The target was a PilZ domain protein from Clostridium, or possibly one domain of it. The site lay across several strands and their adjoining loops, with a strand edge and hydrophobic side chains next to a lysine-rich patch.

Target sequence: MLKNIYKKGQYIYITPEKRHGERASFNLDIHYPRINDESLYEKYKSNKALMKGINISSTGISLLSKVPVKLGDFISFSMRIGNYPSFWCLCEAKWINHMNEHYLVGCEFFSLTMEQINIIKDYVKKSIQIPISDG

Starting nanobody (VHH): QVQLVESGGGLVQAGGSLRLSCAASRSISNVVLMGWYRQAPGKQRELVADIDDDGSTSYADSVKGRFTIARDNAKNTAYLQMNSLKPEDTAVYYCNALFAGPGGAFLWGQGTQVTVSS

Computed backbone of the complex, before any changes:
């Protein structure tokens, strides 16, 4: 909740006032993303992930990308959540924070099935954490 | 609460070296990106260097070849080795972390002064 932001050492608690469609921590290494349906493998051959999913909700995912991303780009990749079978995921870049050679990208999912939405909702429900409780 | 505490700043002559440390009060295993920014008087805060959790680094052009960033997850610490310092490197240096934990967050340290005399 931004209204009750508490700063310490310039730490900013980002906690929505209500946690309705809340985001959960997520850690997905993405080695073979496609941007606008183009493979990046030949251009960025690496055994390291090109993108990492860092939080997720039923409507979107935040990505930390080593590959340049532009507003409105469509990003697709293989999504894996817990023990569920992986599925091909498509999302659209809605905001970008460019940090030198890294891109923090906020994405909205595009065309998830209801089953896929429910898988994500179940994961989020089980994984919700208040981002930094008073310690 | 997690806190980041910078240390290692100070006064040094041009051509000298300093090593900055950024110690986290808790584990940094869920930090996907750590880095340093700097801010000189009257200027905007600028990224100096960062390092992600798989060891990939990036640097501002003005410091490439002179500065090296590293992280030691066992000590919950990130380091910035600054060699061949120039007067234009004078600034307050701030450590920064981006957490992959639930909710996600940016965390900033309090800053440490680096002054390079000619």
């Amino acid at each position: 909740m931004l209204k009750n932001i508490y700063k310490k050492g310039q730490y900013i608690y980002i906690t929505p006032e209500k946690r309705h469609g809340e985001r959960a921590s997520f850690n997905l290494d993405i080695h073979y993303p496609r941007i606008n349906d183009e493979s990046l493998y030949e251009k960025y051959k690496s055994n390291k992930a090109l993108m990492k999913g860092i939080n997720i909700s039923s409507t979107g995912i935040s990505l930390l990308s080593k590959v340049p991303v532009k507003l409105g780009d469509f990003i697709s990749f293989s999504m894996r959540i817990g023990n569920y079978p992986s599925f091909w995921c498509l999302c659209e870049a809605k905001w970008i924070n460019h940090m030198n050679e890294h891109y923090l990208v906020g994405c909205e999912f595009f065309s998830l099935t209801m089953e896929q939405i429910n898988i994500i909702k179940d994961y989020v429900k089980k994984s919700i954490q208040i981002p930094i409780s008073d310690g | 609460q997690v806190q980041l505490v910078e240390s290692g700043g100070g006064l040094v002559q041009a051509g000298g070296s300093l090593r900055l440390s950024c110690a986290a009060s808790r584990s940094i295993s869920n930090v996907v990106l750590m880095g340093w920014y700097r801010q000189a008087p009257g200027k905007q805060r600028e990224l100096v260097a960062d390092i992600d959790d798989d060891g990939s680094t990036s640097y501002a052009d003005s410091v490439k070849g002179r500065f090296t960033i590293a992280r030691d997850n066992a000590k919950n610490t990130a380091y910035l080795q600054m060699n061949s310092l120039k007067p234009e490197d004078t600034a307050v240096y701030y450590c920064n972390a981006l957490f992959a934990g639930p909710g996600g967050a940016f965390l900033w340290g309090q800053g440490t002064q680096v002054t390079v005399s000619s």

Numbering runs sequentially along each chain, without an antibody scheme. All structures and all changes in binding came from computation, not experiment.

At the start, the nanobody's CDR3 lay along target Tyr11 and Ile12, its CDR1 touched target Ile54 and Met99, and its CDR2 aspartates formed salt bridges with target Lys52 and Lys66. Each round was built on the running best and compared with it.

The first round, G104I in CDR3, was predicted to improve binding. The glycine had only grazed target Ile14. The isoleucine paired its backbone with target Ile14 and Thr15 and rested against target Ile54, Asn55 and Leu104, while binder residues 101 and 102 gained backbone hydrogen bonds to Asn55. A β-branched side chain favors an extended backbone, so it probably steadied the pairing as well as covering hydrophobic surface. The mutation was kept.

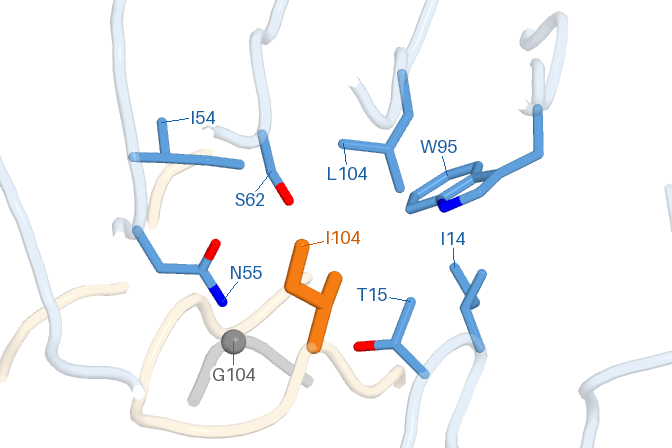
G104I, with the old residue in gray, the new one in orange and target residues, including Ile14, Thr15, Ile54, Asn55 and Leu104, in blue. Throughout, dashed lines are the polar contacts of just the one model drawn; the text follows the consensus of the predictions, so the two can differ.

G101N, in the same loop, ranked lower. The asparagine kept the glycine's backbone hydrogen bond to target Asn55 but added nothing, and backbone bonds from binder Pro102 to Asn55 and from binder Ile104 to target Thr15 were lost. This version of the loop may have needed glycine's flexibility, and the glycine stayed.

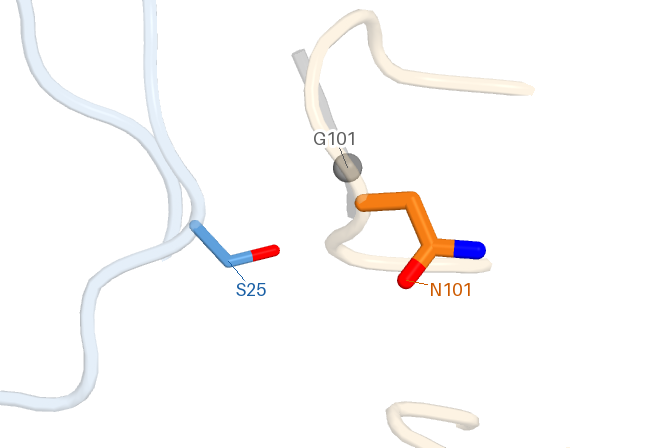
G101N beside target Ser25.

P102S/F106L, both in CDR3, was predicted to be beneficial. Ser102 held the backbone bond to target Asn55 while giving up the proline's contact with target Glu17. Leu106 remained paired with target Ile12 but lacked the phenylalanine's packing against target Ile14 and Met99. Elsewhere, binder Val2 gained a hydrogen bond to target Tyr11, as did binder Tyr37 and Asp50 to target Asn100. The nanobody may have settled better as a whole, though neither mutation could be credited alone. Both were carried forward.

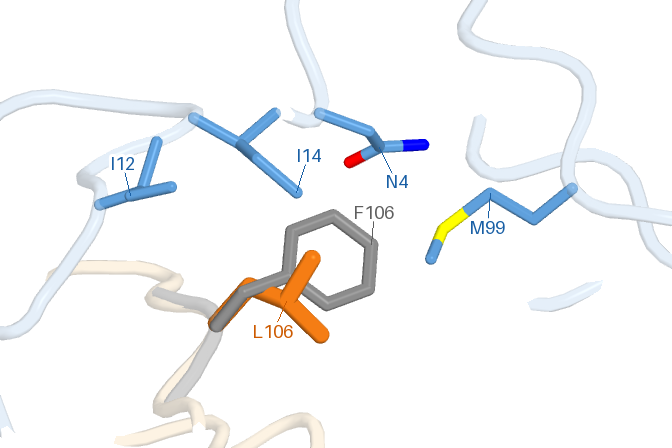
F106L with target Ile12, Ile14 and Met99.

For S56I, in CDR2, the predicted effect was strongly negative. The serine had hydrogen-bonded to target Lys66, whereas the isoleucine could only lean on target Lys48. Binder Asp52 lost its salt bridge to Lys66, and binder Asp54 now paired with target Lys52, close to the like charge of target Asp29. The small hydroxyl side chain seemed to help organize this polar network, and it was retained.

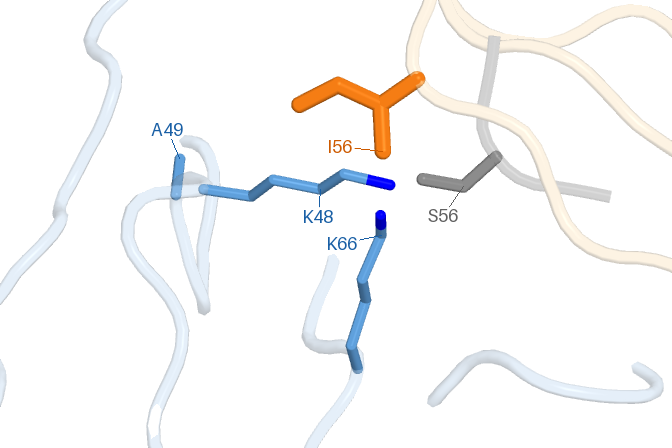
S56I with target Lys48, Ala49 and Lys66.

A105I, in CDR3, ranked higher. The alanine had touched target Tyr13, and the isoleucine reached across both Tyr11 and Tyr13, while binder Leu98 picked up target Ile14. Aromatic rings make good partners for a branched aliphatic side chain, and the fuller coverage plausibly explained the gain. This design became the running best.

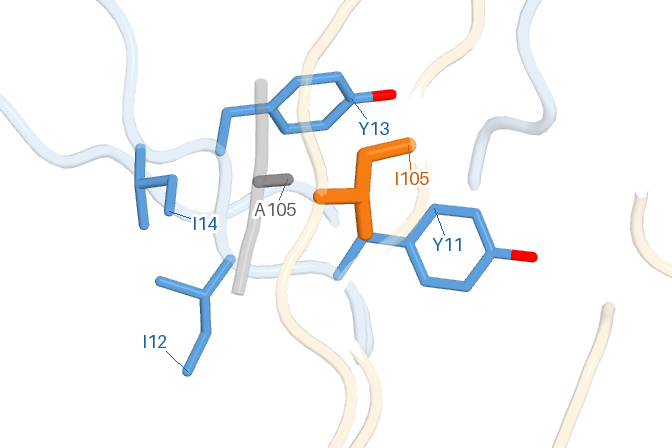
A105I against the target stretch from Tyr11 to Ile14.

D54E/G103I, spanning CDR2 and CDR3, was predicted to impair binding severely. Asp54 had made a backbone hydrogen bond to target Lys48 and a salt bridge to target Lys66. The longer glutamate instead bridged to target Lys52 and came near target Asp29. Ile103 packed against target Tyr13, which the glycine had scarcely reached, but binder Asn30 in CDR1 lost its hydrogen bonds to the backbone of target Phe26 and Ile54. Either mutation could have been responsible, and both were dropped.

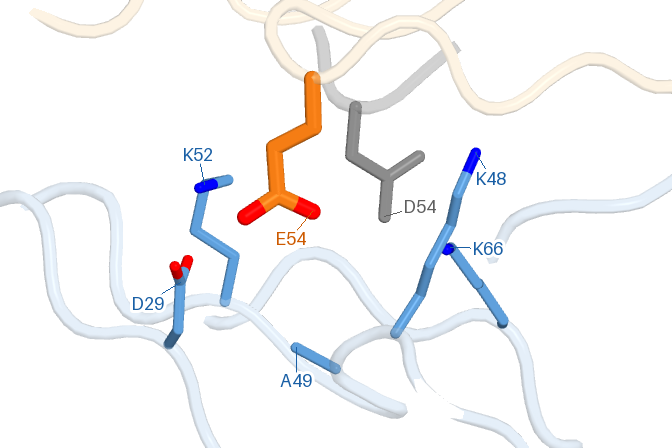
D54E among target Asp29, Lys48, Lys52 and Lys66.

I28V/S56D, in CDR1 and CDR2, was also far inferior by the score. Binder residue 28 went from having no stable contact to brushing target Pro131. Asp56 replaced the serine's hydrogen bonds to target Lys48 and Lys66 with salt bridges, which looked attractive locally. However, binder Asp54 again turned toward target Lys52 and Asp29, and binder Asn30 lost its bonds to the target backbone. Another acid may have crowded an already acidic loop, although I28V could not be ruled out. Neither was kept.

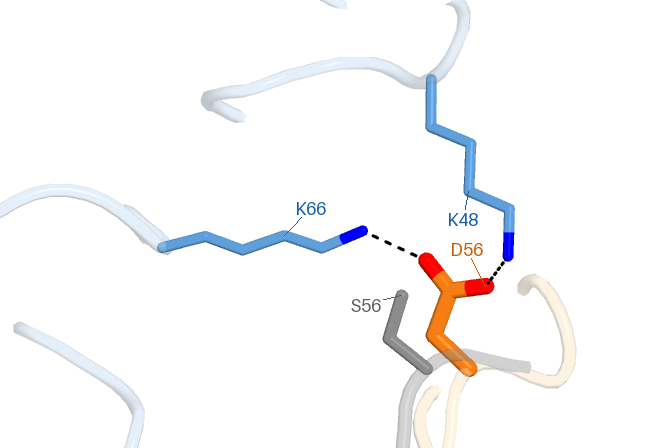
S56D with target Lys48 and Lys66.

D54S was predicted to be deleterious. The serine lost the aspartate's bonds to target Lys48 and Lys66 and made only glancing contact with target Asp29 and Lys52. The bonds from binder Asn30 to the target backbone disappeared too. Together with the glutamate variant, this suggested that both charge and length mattered here, and Asp54 remained.

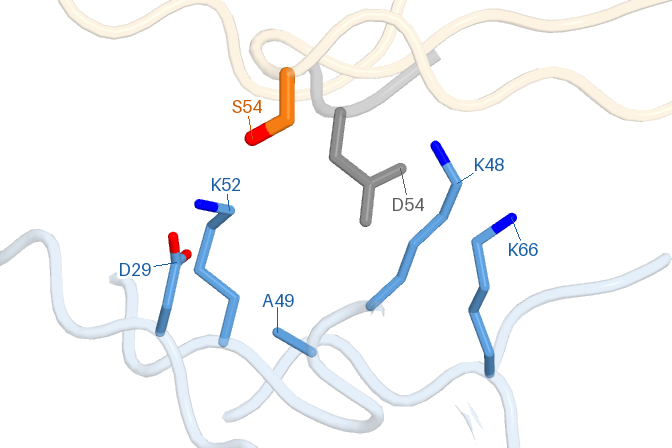
D54S among target Asp29, Lys48, Lys52 and Lys66.

G101N, tried again on the current running best, was predicted to be neutral. The backbone bond to target Asn55 persisted, binder Ser102 gained contact with target Arg23, and binder Leu98 lost target Ile14. The earlier penalty thus seemed to depend on the surrounding loop, which now had serine in place of proline, among other changes. With no advantage, the mutation was set aside.

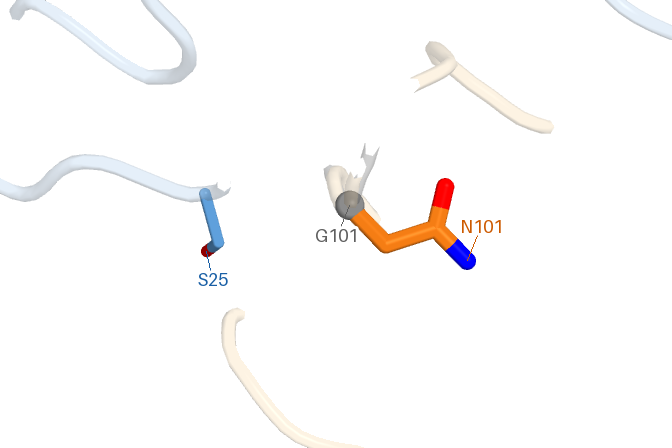
G101N beside target Ser25, in the updated loop.

L98P, near the start of CDR3, ranked far lower. The leucine had sat against target Ile14 and Met99, but with proline the complex could not be modelled reliably, so there were no new contacts to interpret. Proline lacks a backbone NH and restricts the chain, so it may have distorted the strand leading into the loop. The leucine was retained.

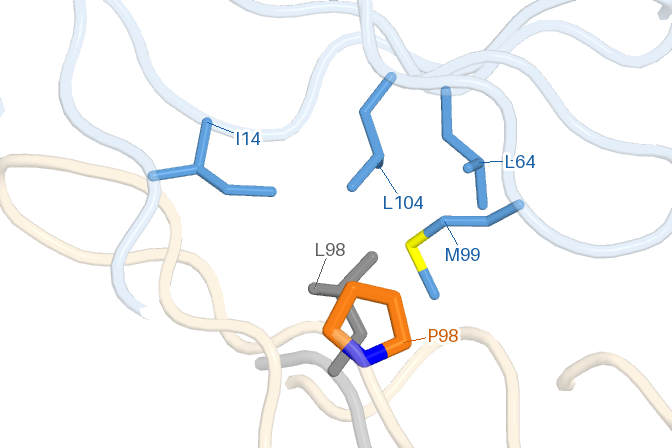
L98P with target Ile14, Leu64, Met99 and Leu104.

S102R left predicted binding essentially unchanged. Like the serine, the arginine bonded to target Asn55 through its backbone. It also lay against target Ile128 and hydrogen-bonded to that residue's backbone, while binder Leu98 lost target Ile14. Reaching toward the target's C-terminal tail apparently brought no net benefit, and Ser102 stayed.

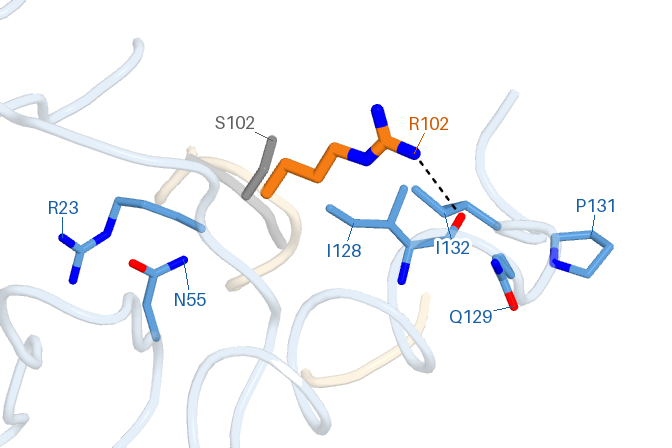
S102R with target Arg23, Asn55, Ile128 and Pro131.

D53S/G101M, in CDR2 and CDR3, ranked about level with the running best. Ser53 gave up the aspartate's salt bridge and barely reached target Lys52. Met101 kept the usual backbone bond to target Asn55, and binder Leu98 again slipped off target Ile14. The Lys52 bridge therefore looked dispensable, unless the methionine compensated in a way the contacts did not show. The pair was not adopted.

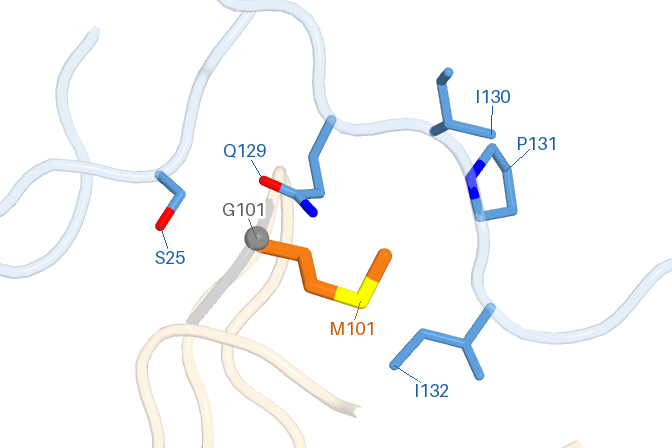
G101M with target Ser25 and the stretch from Gln129 to Ile132.

The predicted effect of S58N, in CDR2, was neutral. The asparagine made firmer contact with target Glu101 than the serine had, and binder Leu33 and Leu106 gained packing against target His102 and Met99, respectively. Against that, binder Asp50 and Asp52 lost their hydrogen bonds to target Asn100 and His102. The gains and losses seemed to cancel, and the serine was kept.

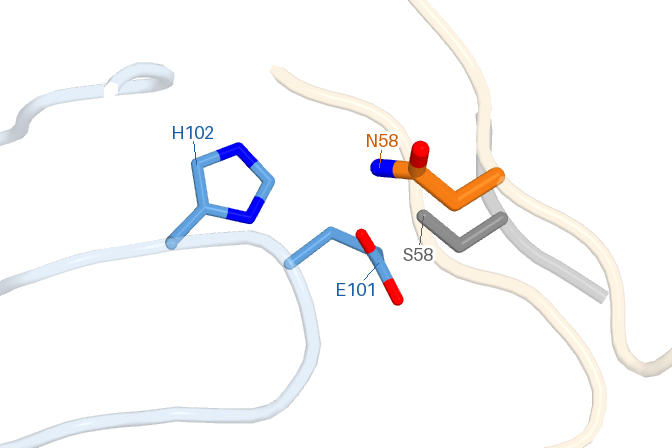
S58N beside target Glu101 and His102.

L33F, in CDR1, was inferior by the score. The leucine had lightly touched target Met99 and His102, and the ring pressed against target Leu64 and Met99. In exchange, binder Asp52 lost its hold on His102 and binder Leu98 its contact with target Ile14. The larger side chain probably displaced its neighbors, so Leu33 stayed.

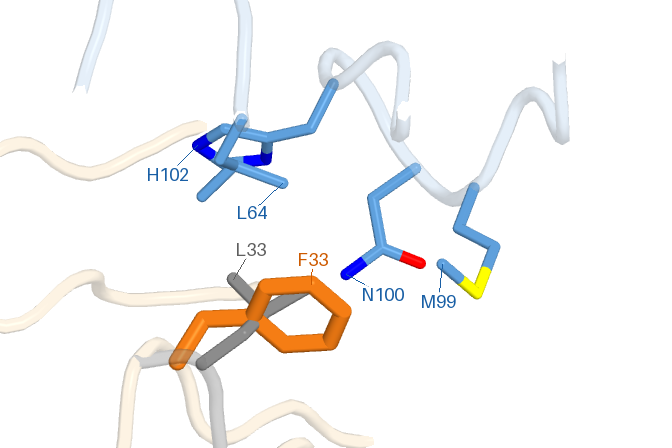
L33F with target Leu64, Met99, Asn100 and His102.

G101F was predicted to impair binding. The backbone bond to target Asn55 survived and the ring reached target Pro131, but binder Asn30 lost its bonds to the target backbone and binder Phe99 came off target Tyr11. Accommodating the rigid ring may have shifted CDR1 and CDR3, and the mutation was discarded.

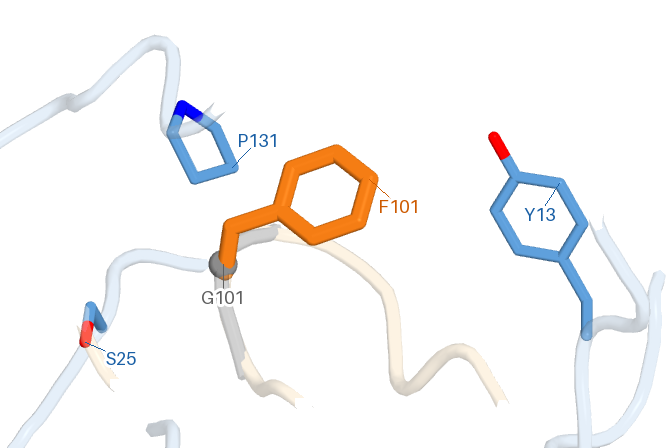
G101F with target Tyr13, Ser25 and Pro131.

The best design overall was the one from the fifth round, carrying P102S/G104I/A105I/F106L, all in CDR3. It ranked far higher than the starting nanobody, and its interface was predicted with confidence.

Final sequence: QVQLVESGGGLVQAGGSLRLSCAASRSISNVVLMGWYRQAPGKQRELVADIDDDGSTSYADSVKGRFTIARDNAKNTAYLQMNSLKPEDTAVYYCNALFAGSGIILLWGQGTQVTVSS

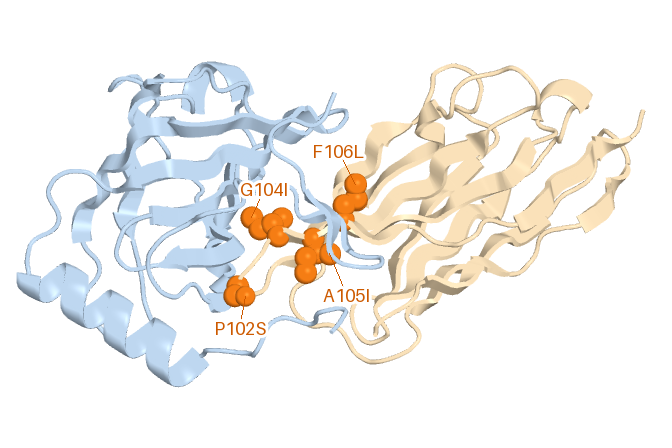
The whole final complex, with the target in pale blue, the nanobody in pale orange and the side chains that differ from the start as orange spheres.

For this target, the predictions favored a CDR3 that paired its backbone with target Ile12 and Ile14 and presented branched hydrophobic side chains. Binder Ile104 lay against target Ile54 and Leu104, binder Ile105 covered target Tyr11 and Tyr13, and binder Leu98 sat by target Ile14 and Met99. Binder positions 101 and 102 held target Asn55 through their backbones, and nothing tried there surpassed glycine and serine.

At the lysine patch, the predictions favored small, precisely placed polar groups, with binder Asp52, Asp54 and Ser56 all engaging target Lys66. Binder Asn30 was also worth preserving, since every variant that lost its bonds to the target backbone ranked lower. The models argued against proline at binder position 98, phenylalanine at 33 or 101, and the replacements tried at 54 and 56, where even new salt bridges did not rescue a design whose surrounding network had shifted.